# Reading a nanobody interface, swap by swap

The starting design is a 115-residue nanobody (VHH) that the model cannot place with confidence on its target, the UPF0235 protein COO20_20815 from Thalassospira.

Target sequence: MIAKPACEMLPDGGAVRLYLRLTPKASRNAVGGCHQDADGQCRLKATVTTVPENGKANEALVKLLAKTAKWPKSAIEIVSGQTDRNKVLTIAGDAMQIMAQINIWTGEN

Starting nanobody: QLQLVESGGGLVQAGGSMRLSCAASRNIDNYFAGWHRQAPGKQRELVAKIGNYGTLYADSVKGRFTISRDNTKNTVYLQMNSLKVEDTAVYYCAAFSFDTARRYWGQGTQVTVSS

Computed backbone of the complex, before any changes:
Amino acid sequence: MIAKPACEMLPDGGAVRLYLRLTPKASRNAVGGCHQDADGQCRLKATVTTVPENGKANEALVKLLAKTAKWPKSAIEIVSGQTDRNKVLTIAGDAMQIMAQINIWTGEN
Amino acid sequence: QLQLVESGGGLVQAGGSMRLSCAASRNIDNYFAGWHRQAPGKQRELVAKIGNYGTLYADSVKGRFTISRDNTKNTVYLQMNSLKVEDTAVYYCAAFSFDTARRYWGQGTQVTVSS
Repeated sequence: MIAKPACEMLPDGGAVRLYLRLTPKASRNAVGGCHQDADGQCRLKATVTTVPENGKANEALVKLLAKTAKWPKSAIEIVSGQTDRNKVLTIAGDAMQIMAQINIWTGEN
Repeated sequence: QLQLVESGGGLVQAGGSMRLSCAASRNIDNYFAGWHRQAPGKQRELVAKIGNYGTLYADSVKGRFTISRDNTKNTVYLQMNSLKVEDTAVYYCAAFSFDTARRYWGQGTQVTVSS
């Protein structure tokens, strides 16, 4: 069985596409683990305590990722799934370093 | 293709202020935007960046420069206060597509700070 990784390098190596599953209204803010879709797509798991209304959970997700990975919030964008638990993000920067951090997270749980 | 045109540069005395503008040829909602600069004999360096979730500044300009944008006008601004001679450089507007990771540059505007 072939798993699809949670991230992929975008052309020119200046950004990473991240596939993510967000659980809002959780008991704590956390990043780590893999949620695997039926088609084998791994999604990085994240939880936030924030309600999923008016973009608040999305802002909390971006803050959590930025703090945990020491990425600037100015480099993070949610490009798909603004109102869905399954999200696709773009992380601008050194793609190899970004992918290495994501792979650590998906391997920890 | 996204086109970026800087304006507002020129000569200013140390301690003065200047505002740069960058007009984009289309909507910039789907882009990170920023300013870079290149002094003579030096590599181009990031000055400020703005995305939908925050800003980033080079340490050398924190507290003195402010990046902003007005997406209804497709324009990015750099407000530069307390200018120093070492801020002398060509300033370039940059945009970076969320969707393709493609980077676009303006042609630059000269800022010269005299003592």

Residues are numbered sequentially along each chain, not by an antibody scheme. Every structure here, and every gain, loss or tie, is computed rather than measured. Each trial modifies the current lead, the best design so far, and is compared with it.

## 1. p.Tyr53Leu

What happens when p.Tyr53Leu replaces an aromatic ring in the binder's CDR2 loop with a branched aliphatic chain? Predicted affinity decreases, and the start remains the current lead. Neither design has a reliable pose, so contacts cannot explain the drop.

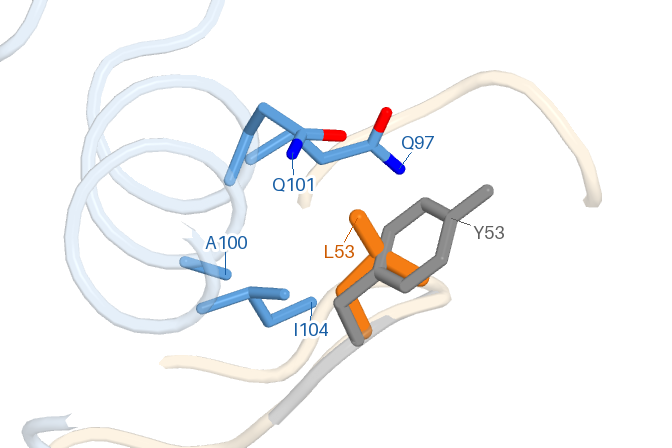
The p.Tyr53Leu swap, with the old binder laid onto the new pose, shows the old side chain in gray, the new in orange, and target Gln97, Ala100, Gln101 and Ile104 in blue. Only one of the repeated predictions is pictured each time, with dashes for its possible hydrogen bonds; some don't hold up in repeat predictions, and the text doesn't count them.

## 2. p.Tyr53Thr

How does a small polar residue, p.Tyr53Thr, fare there? It gives a poorer predicted binder. Placement is again uncertain, leaving the cause unclear.

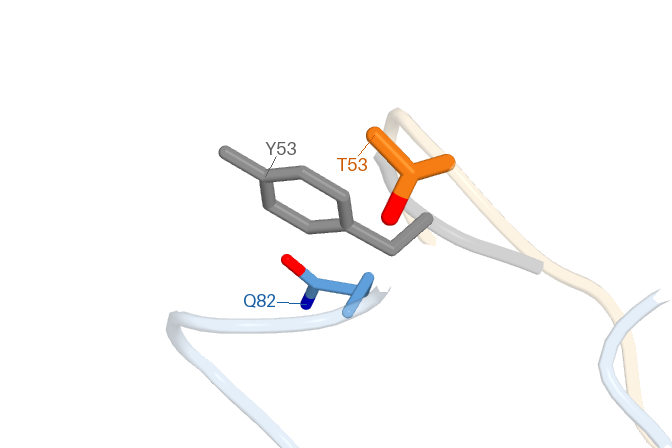
The p.Tyr53Thr swap with target Gln82, the old binder laid onto the new pose.

## 3. p.Ala101Gly

What does removing one methyl group from CDR3, through p.Ala101Gly, do? Predicted affinity increases greatly, making this the current lead. The previously unplaced binder now settles into a defined pose, with its Gly101 grazing Leu10 and Asp12 in a target loop. Glycine's small size or backbone freedom may let CDR3 fit there.

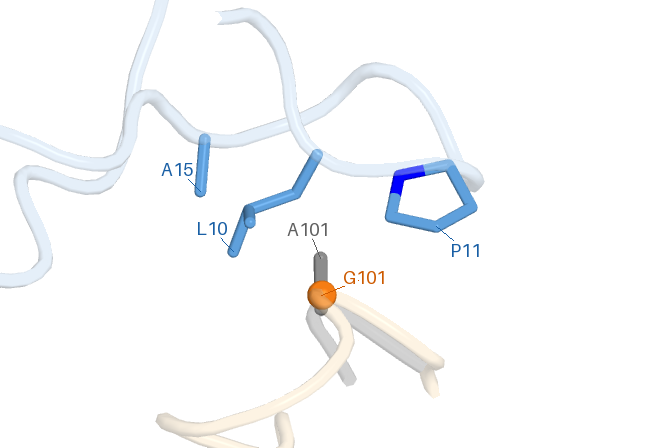
The p.Ala101Gly swap with target Leu10, Pro11 and Ala15.

## 4. p.Phe98Tyr

And if p.Phe98Tyr adds a hydroxyl to CDR3? The variant is far less likely to bind, by the model. Binder Phe98 rests against target strand residues Glu77 and Val79, and its backbone hydrogen-bonds to target Thr90. With tyrosine the pose becomes uncertain, perhaps because the hydroxyl lacks room or a polar partner.

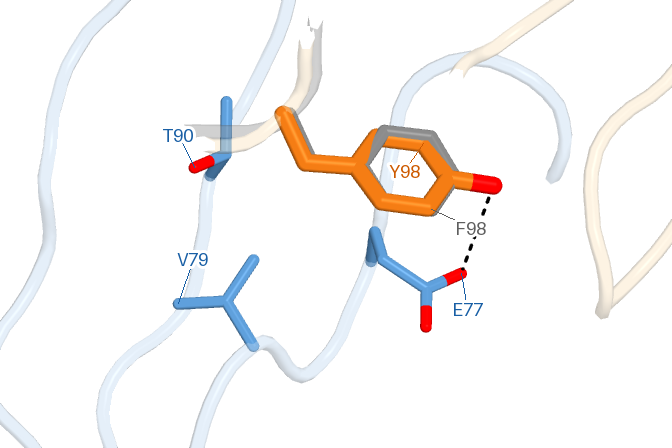
The p.Phe98Tyr swap with target Glu77, Val79 and Thr90.

## 5. p.Thr55Lys

Does a positive charge in CDR2, from p.Thr55Lys, matter? Predicted affinity is essentially unchanged, and the swap is not kept. Both residues only brush target Ser74. A backbone hydrogen bond appears between binder Thr100 and target Asp12, without evident benefit.

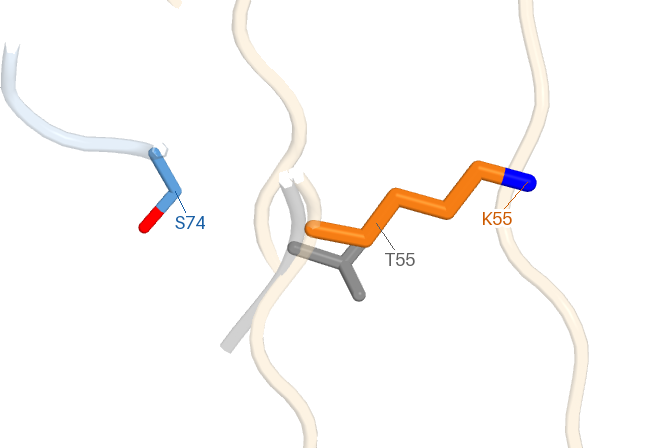
The p.Thr55Lys swap with target Ser74.

## 6. p.Asn52Arg

What about a positive charge elsewhere in CDR2, from p.Asn52Arg? This is a better predicted binder and becomes the current lead. The asparagine lay against target Glu77 and hydrogen-bonded to it; arginine keeps the packing and forms a salt bridge. Pairing the charges probably outweighs the lost contact between binder Tyr53 and target Lys73.

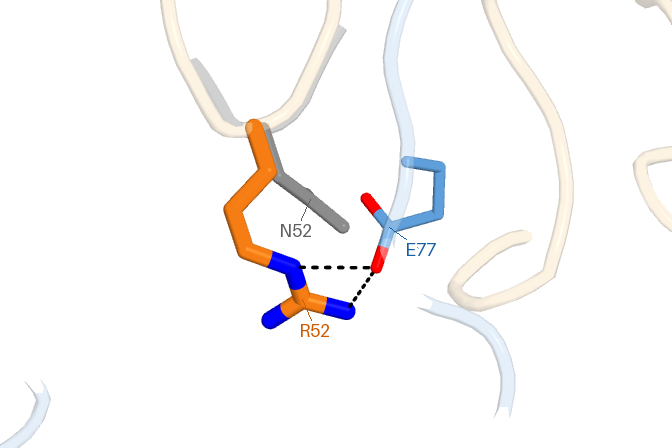
The p.Asn52Arg swap with target Glu77.

## 7. p.Thr100Val

How does CDR3 respond when p.Thr100Val trades a hydroxyl for a methyl? Predicted affinity decreases. Threonine lightly touches target Leu10, Pro11 and Asp12, whereas valine grazes only Pro11. Since the two shapes are similar, this target loop seems to prefer a polar neighbor.

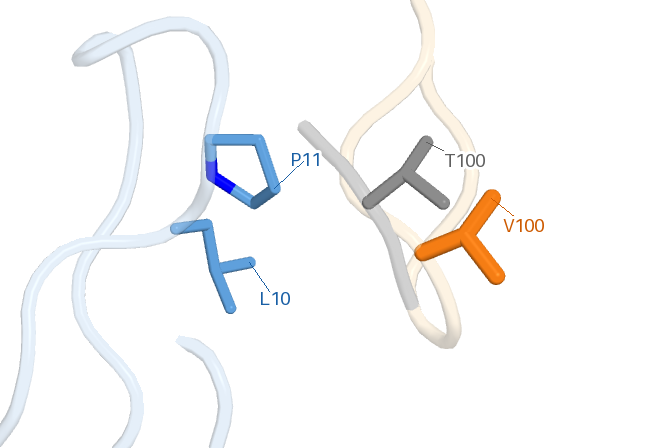
The p.Thr100Val swap with target Leu10 and Pro11.

## 8. p.Phe32Trp and p.Phe96Trp

What follows from enlarging two rings, with p.Phe32Trp in CDR1 and p.Phe96Trp in CDR3? The result is a far poorer predicted binder. Binder Phe32 covers target Ser74 through Glu77 and Ala92, while binder Phe96 meets target Gly14, Ala15 and Ala92. The variant has no dependable placement, suggesting crowding, though either swap could be responsible.

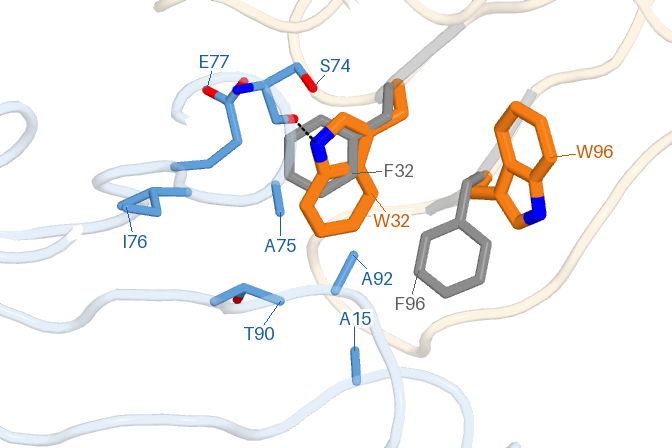
The p.Phe32Trp and p.Phe96Trp swaps with target Ala15, Ser74 through Glu77, Thr90 and Ala92.

## 9. p.Thr55Tyr

What if p.Thr55Tyr adds a ring to CDR2? By the model, binding becomes much less likely. Threonine only skims target Ser74, yet tyrosine leaves the pose unresolved. Since flexible lysine was tolerated, rigid bulk may be the difficulty.

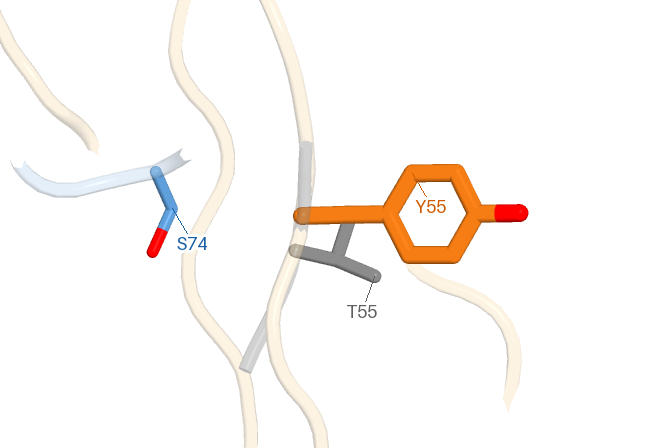
The p.Thr55Tyr swap with target Ser74.

## 10. p.Tyr53His

How does a smaller, more polar CDR2 ring, p.Tyr53His, compare? Predicted affinity decreases sharply. Tyrosine lies against target helix residues Glu59 and Val62 and strand residue Glu77. The histidine variant cannot be reliably placed, possibly because its ring spans that surface less well.

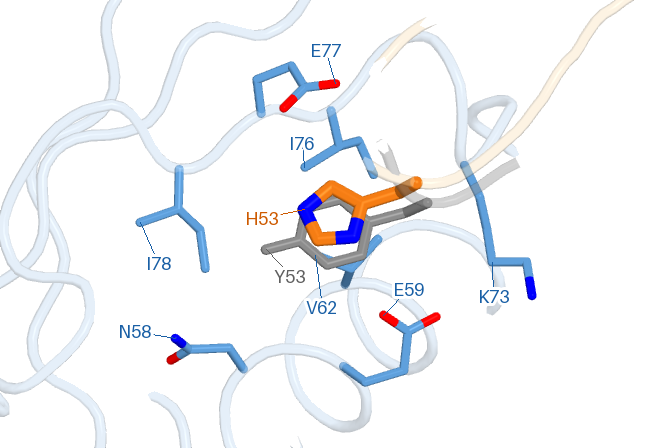
The p.Tyr53His swap with target residues including Glu59, Val62 and Glu77.

## 11. p.Phe32Arg and p.Asp99Val

What comes of adding a charge to CDR1 with p.Phe32Arg while removing one from CDR3 with p.Asp99Val? The model rates this design far less likely to bind. In the current lead, binder Phe32 packs broadly around target Ile76 and Ala92, and the backbone of binder Asp99 hydrogen-bonds to target Arg17. No clear pose survives. Losing the ring is a plausible cause, but neither swap is tested alone.

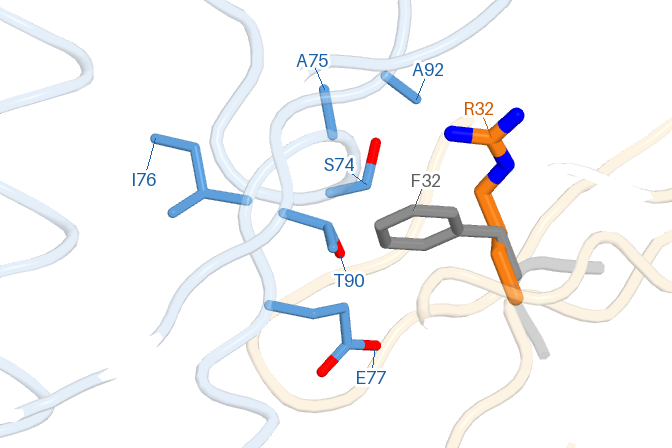
The p.Phe32Arg swap with target Ser74 through Glu77, Thr90 and Ala92.

## 12. p.Tyr53Glu and p.Asp99Gln

What if a negative charge moves from CDR3 to CDR2, through p.Tyr53Glu and p.Asp99Gln? There is a large decrease in predicted affinity, and the pose is uncertain. Glutamate might be repelled by target Glu59 and Glu77, which tyrosine touched. The other swap could also contribute by disturbing the backbone bond to target Arg17.

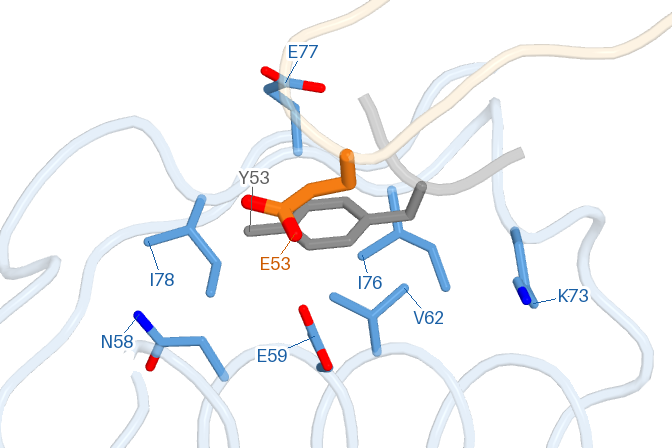
The p.Tyr53Glu swap with target residues including Glu59, Val62 and Glu77.

## 13. p.Gly51Lys

What does a long side chain at CDR2's glycine, p.Gly51Lys, bring? It makes a much poorer predicted binder. Glycine just reaches target Ser74, and lysine yields no trustworthy pose. So slight a contact explains little; the loop may need glycine's compactness or flexibility.

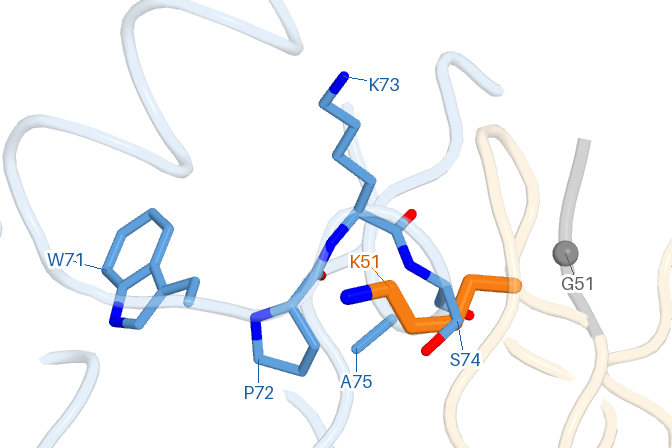
The p.Gly51Lys variant laid onto the earlier design's pose, with target Trp71 through Ala75.

## 14. p.Gly101Lys

How does the same exchange play out in CDR3, as p.Gly101Lys? Predicted affinity decreases steeply. Glycine sits lightly beside target Leu10 and Asp12, while lysine, like the original alanine, leaves the binder without a settled position. Space here may be tight.

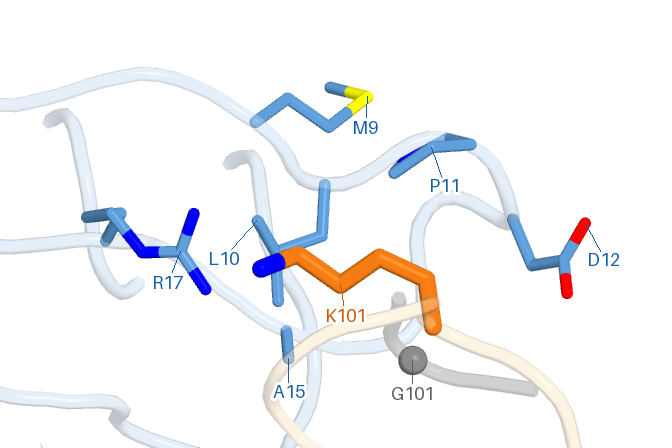
The p.Gly101Lys variant laid onto the earlier design's pose, with target Met9 through Asp12, Ala15 and Arg17.

## 15. p.Phe96Ile

What happens when p.Phe96Ile puts a smaller hydrophobic residue in CDR3? The design is more likely to bind, by the model, and becomes the current lead. Phenylalanine contacted target Gly14, Ala15 and Ala92; isoleucine retains only Ala92. Binder Phe98 also loses a backbone hydrogen bond to target Arg17.

In return, binder Thr100 hydrogen-bonds to target Asp12, and binder Gly101 bonds backbone to backbone with target Gly14. Less bulk may allow the two loops to pair more closely.

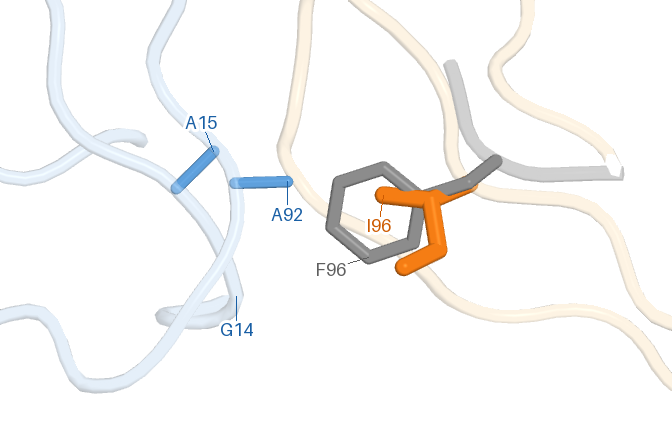
The p.Phe96Ile swap with target Gly14, Ala15 and Ala92.

## 16. p.Thr55Pro

What is the effect of stiffening CDR2 with p.Thr55Pro? The variant is a far poorer predicted binder and cannot be placed securely. Threonine's faint contact with target Ser74 hardly accounts for this. Proline, which restricts the backbone and lacks an amide hydrogen, may distort the loop.

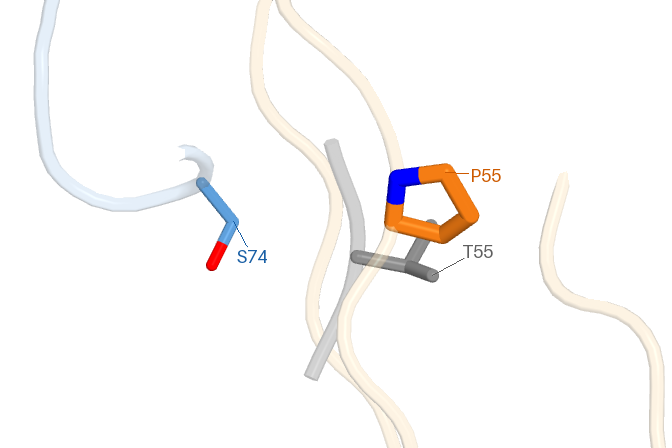
The p.Thr55Pro swap with target Ser74.

## 17. p.Gly101Thr

How does a short polar side chain in CDR3, p.Gly101Thr, perform? Predicted affinity decreases greatly. Glycine's backbone bonds to that of target Gly14, but threonine leaves no convincing pose. Its branched side chain may obstruct that close approach.

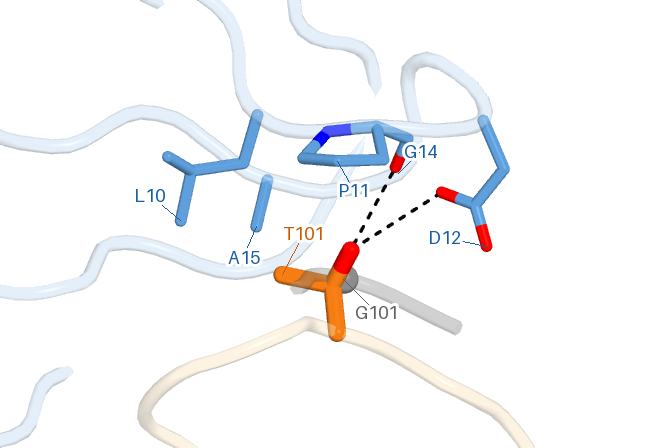
The p.Gly101Thr swap with target Leu10, Pro11, Asp12, Gly14 and Ala15.

## 18. p.Lys49Ala and p.Leu56Asp

What if p.Lys49Ala and p.Leu56Asp together make CDR2 more negative? Predicted affinity increases, and both swaps enter the current lead. At binder position 49, lysine brushed target Ser74 and Ala75, while alanine brushes only Ser74. At 56, leucine rested on target Pro72. Aspartate keeps that contact, packs against and hydrogen-bonds to target Ser74, and bonds to the backbone of target Lys73 and Ser74. Binder Phe32 also gains contact with target Thr90.

A carboxylate suits a loop that offers hydrogen-bond donors, which may explain the gain, but the two swaps' contributions cannot be separated.

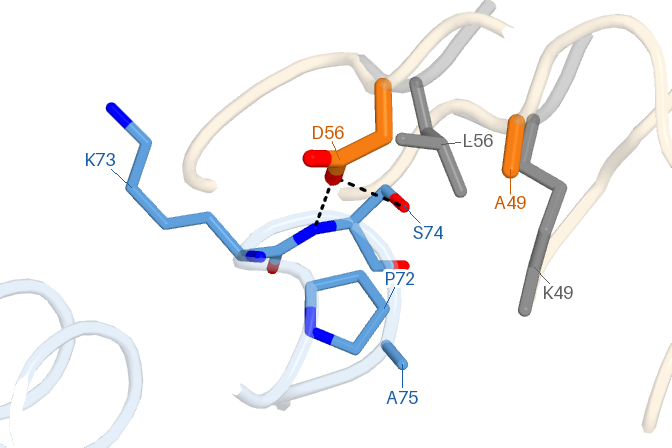
The p.Leu56Asp and p.Lys49Ala swaps with target Pro72, Lys73, Ser74 and Ala75.

## 19. p.Gly101Gln

What does a flexible, neutral side chain, p.Gly101Gln, do in CDR3? Binding is far less likely, by the model. Glycine's backbone pairing with target Gly14 gives way to an uncertain pose, again suggesting that a side chain fits poorly here.

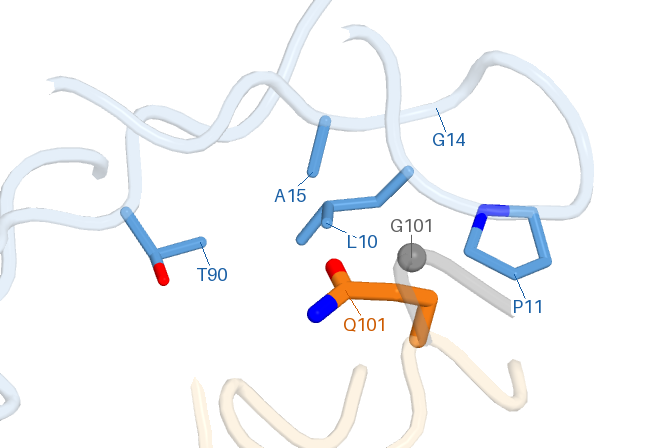
The p.Gly101Gln swap with target Leu10, Pro11, Gly14, Ala15 and Thr90.

## What this target wants from a binder

The best design comes from trial 18 and carries p.Lys49Ala, p.Asn52Arg, p.Leu56Asp, p.Phe96Ile and p.Ala101Gly. It is a far better predicted binder than the start, with a confidently modelled interface.

Final sequence: QLQLVESGGGLVQAGGSMRLSCAASRNIDNYFAGWHRQAPGKQRELVAAIGRYGTDYADSVKGRFTISRDNTKNTVYLQMNSLKVEDTAVYYCAAISFDTGRRYWGQGTQVTVSS

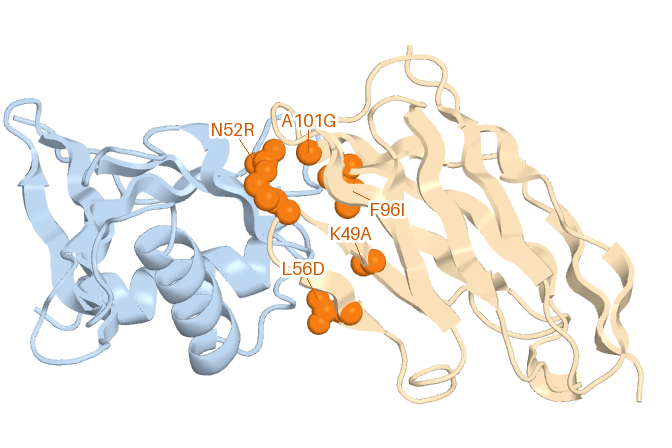
The whole final complex, with the target pale blue, the binder pale orange and side chains that differ from the start as orange spheres.

Over the target's strands and adjoining helix, the predictions favor aromatic packing: binder Phe32 on target Ser74 through Glu77, Thr90 and Ala92; binder Phe98 on target Glu77 and Val79; and binder Tyr53 on target Glu59, Val62 and Ile78. They also favor a positive binder Arg52 opposite target Glu77 and a modestly sized, hydrophobic binder Ile96 against target Ala92.

At the target's loops, they favor hydrogen bonding. Binder Asp56, tested only alongside Ala49, engages target Lys73 and Ser74. Binder Thr100 bonds to target Asp12, against which binder Arg102 rests, and binder Gly101 pairs with target Gly14.

The predictions argue against side chains at binder position 101, lysine at 51, tyrosine or proline at 55, tyrosine at 98, valine at 100, and replacing Tyr53. On the evidence of paired swaps only, they also discourage tryptophans at 32 and 96 and arginine at 32.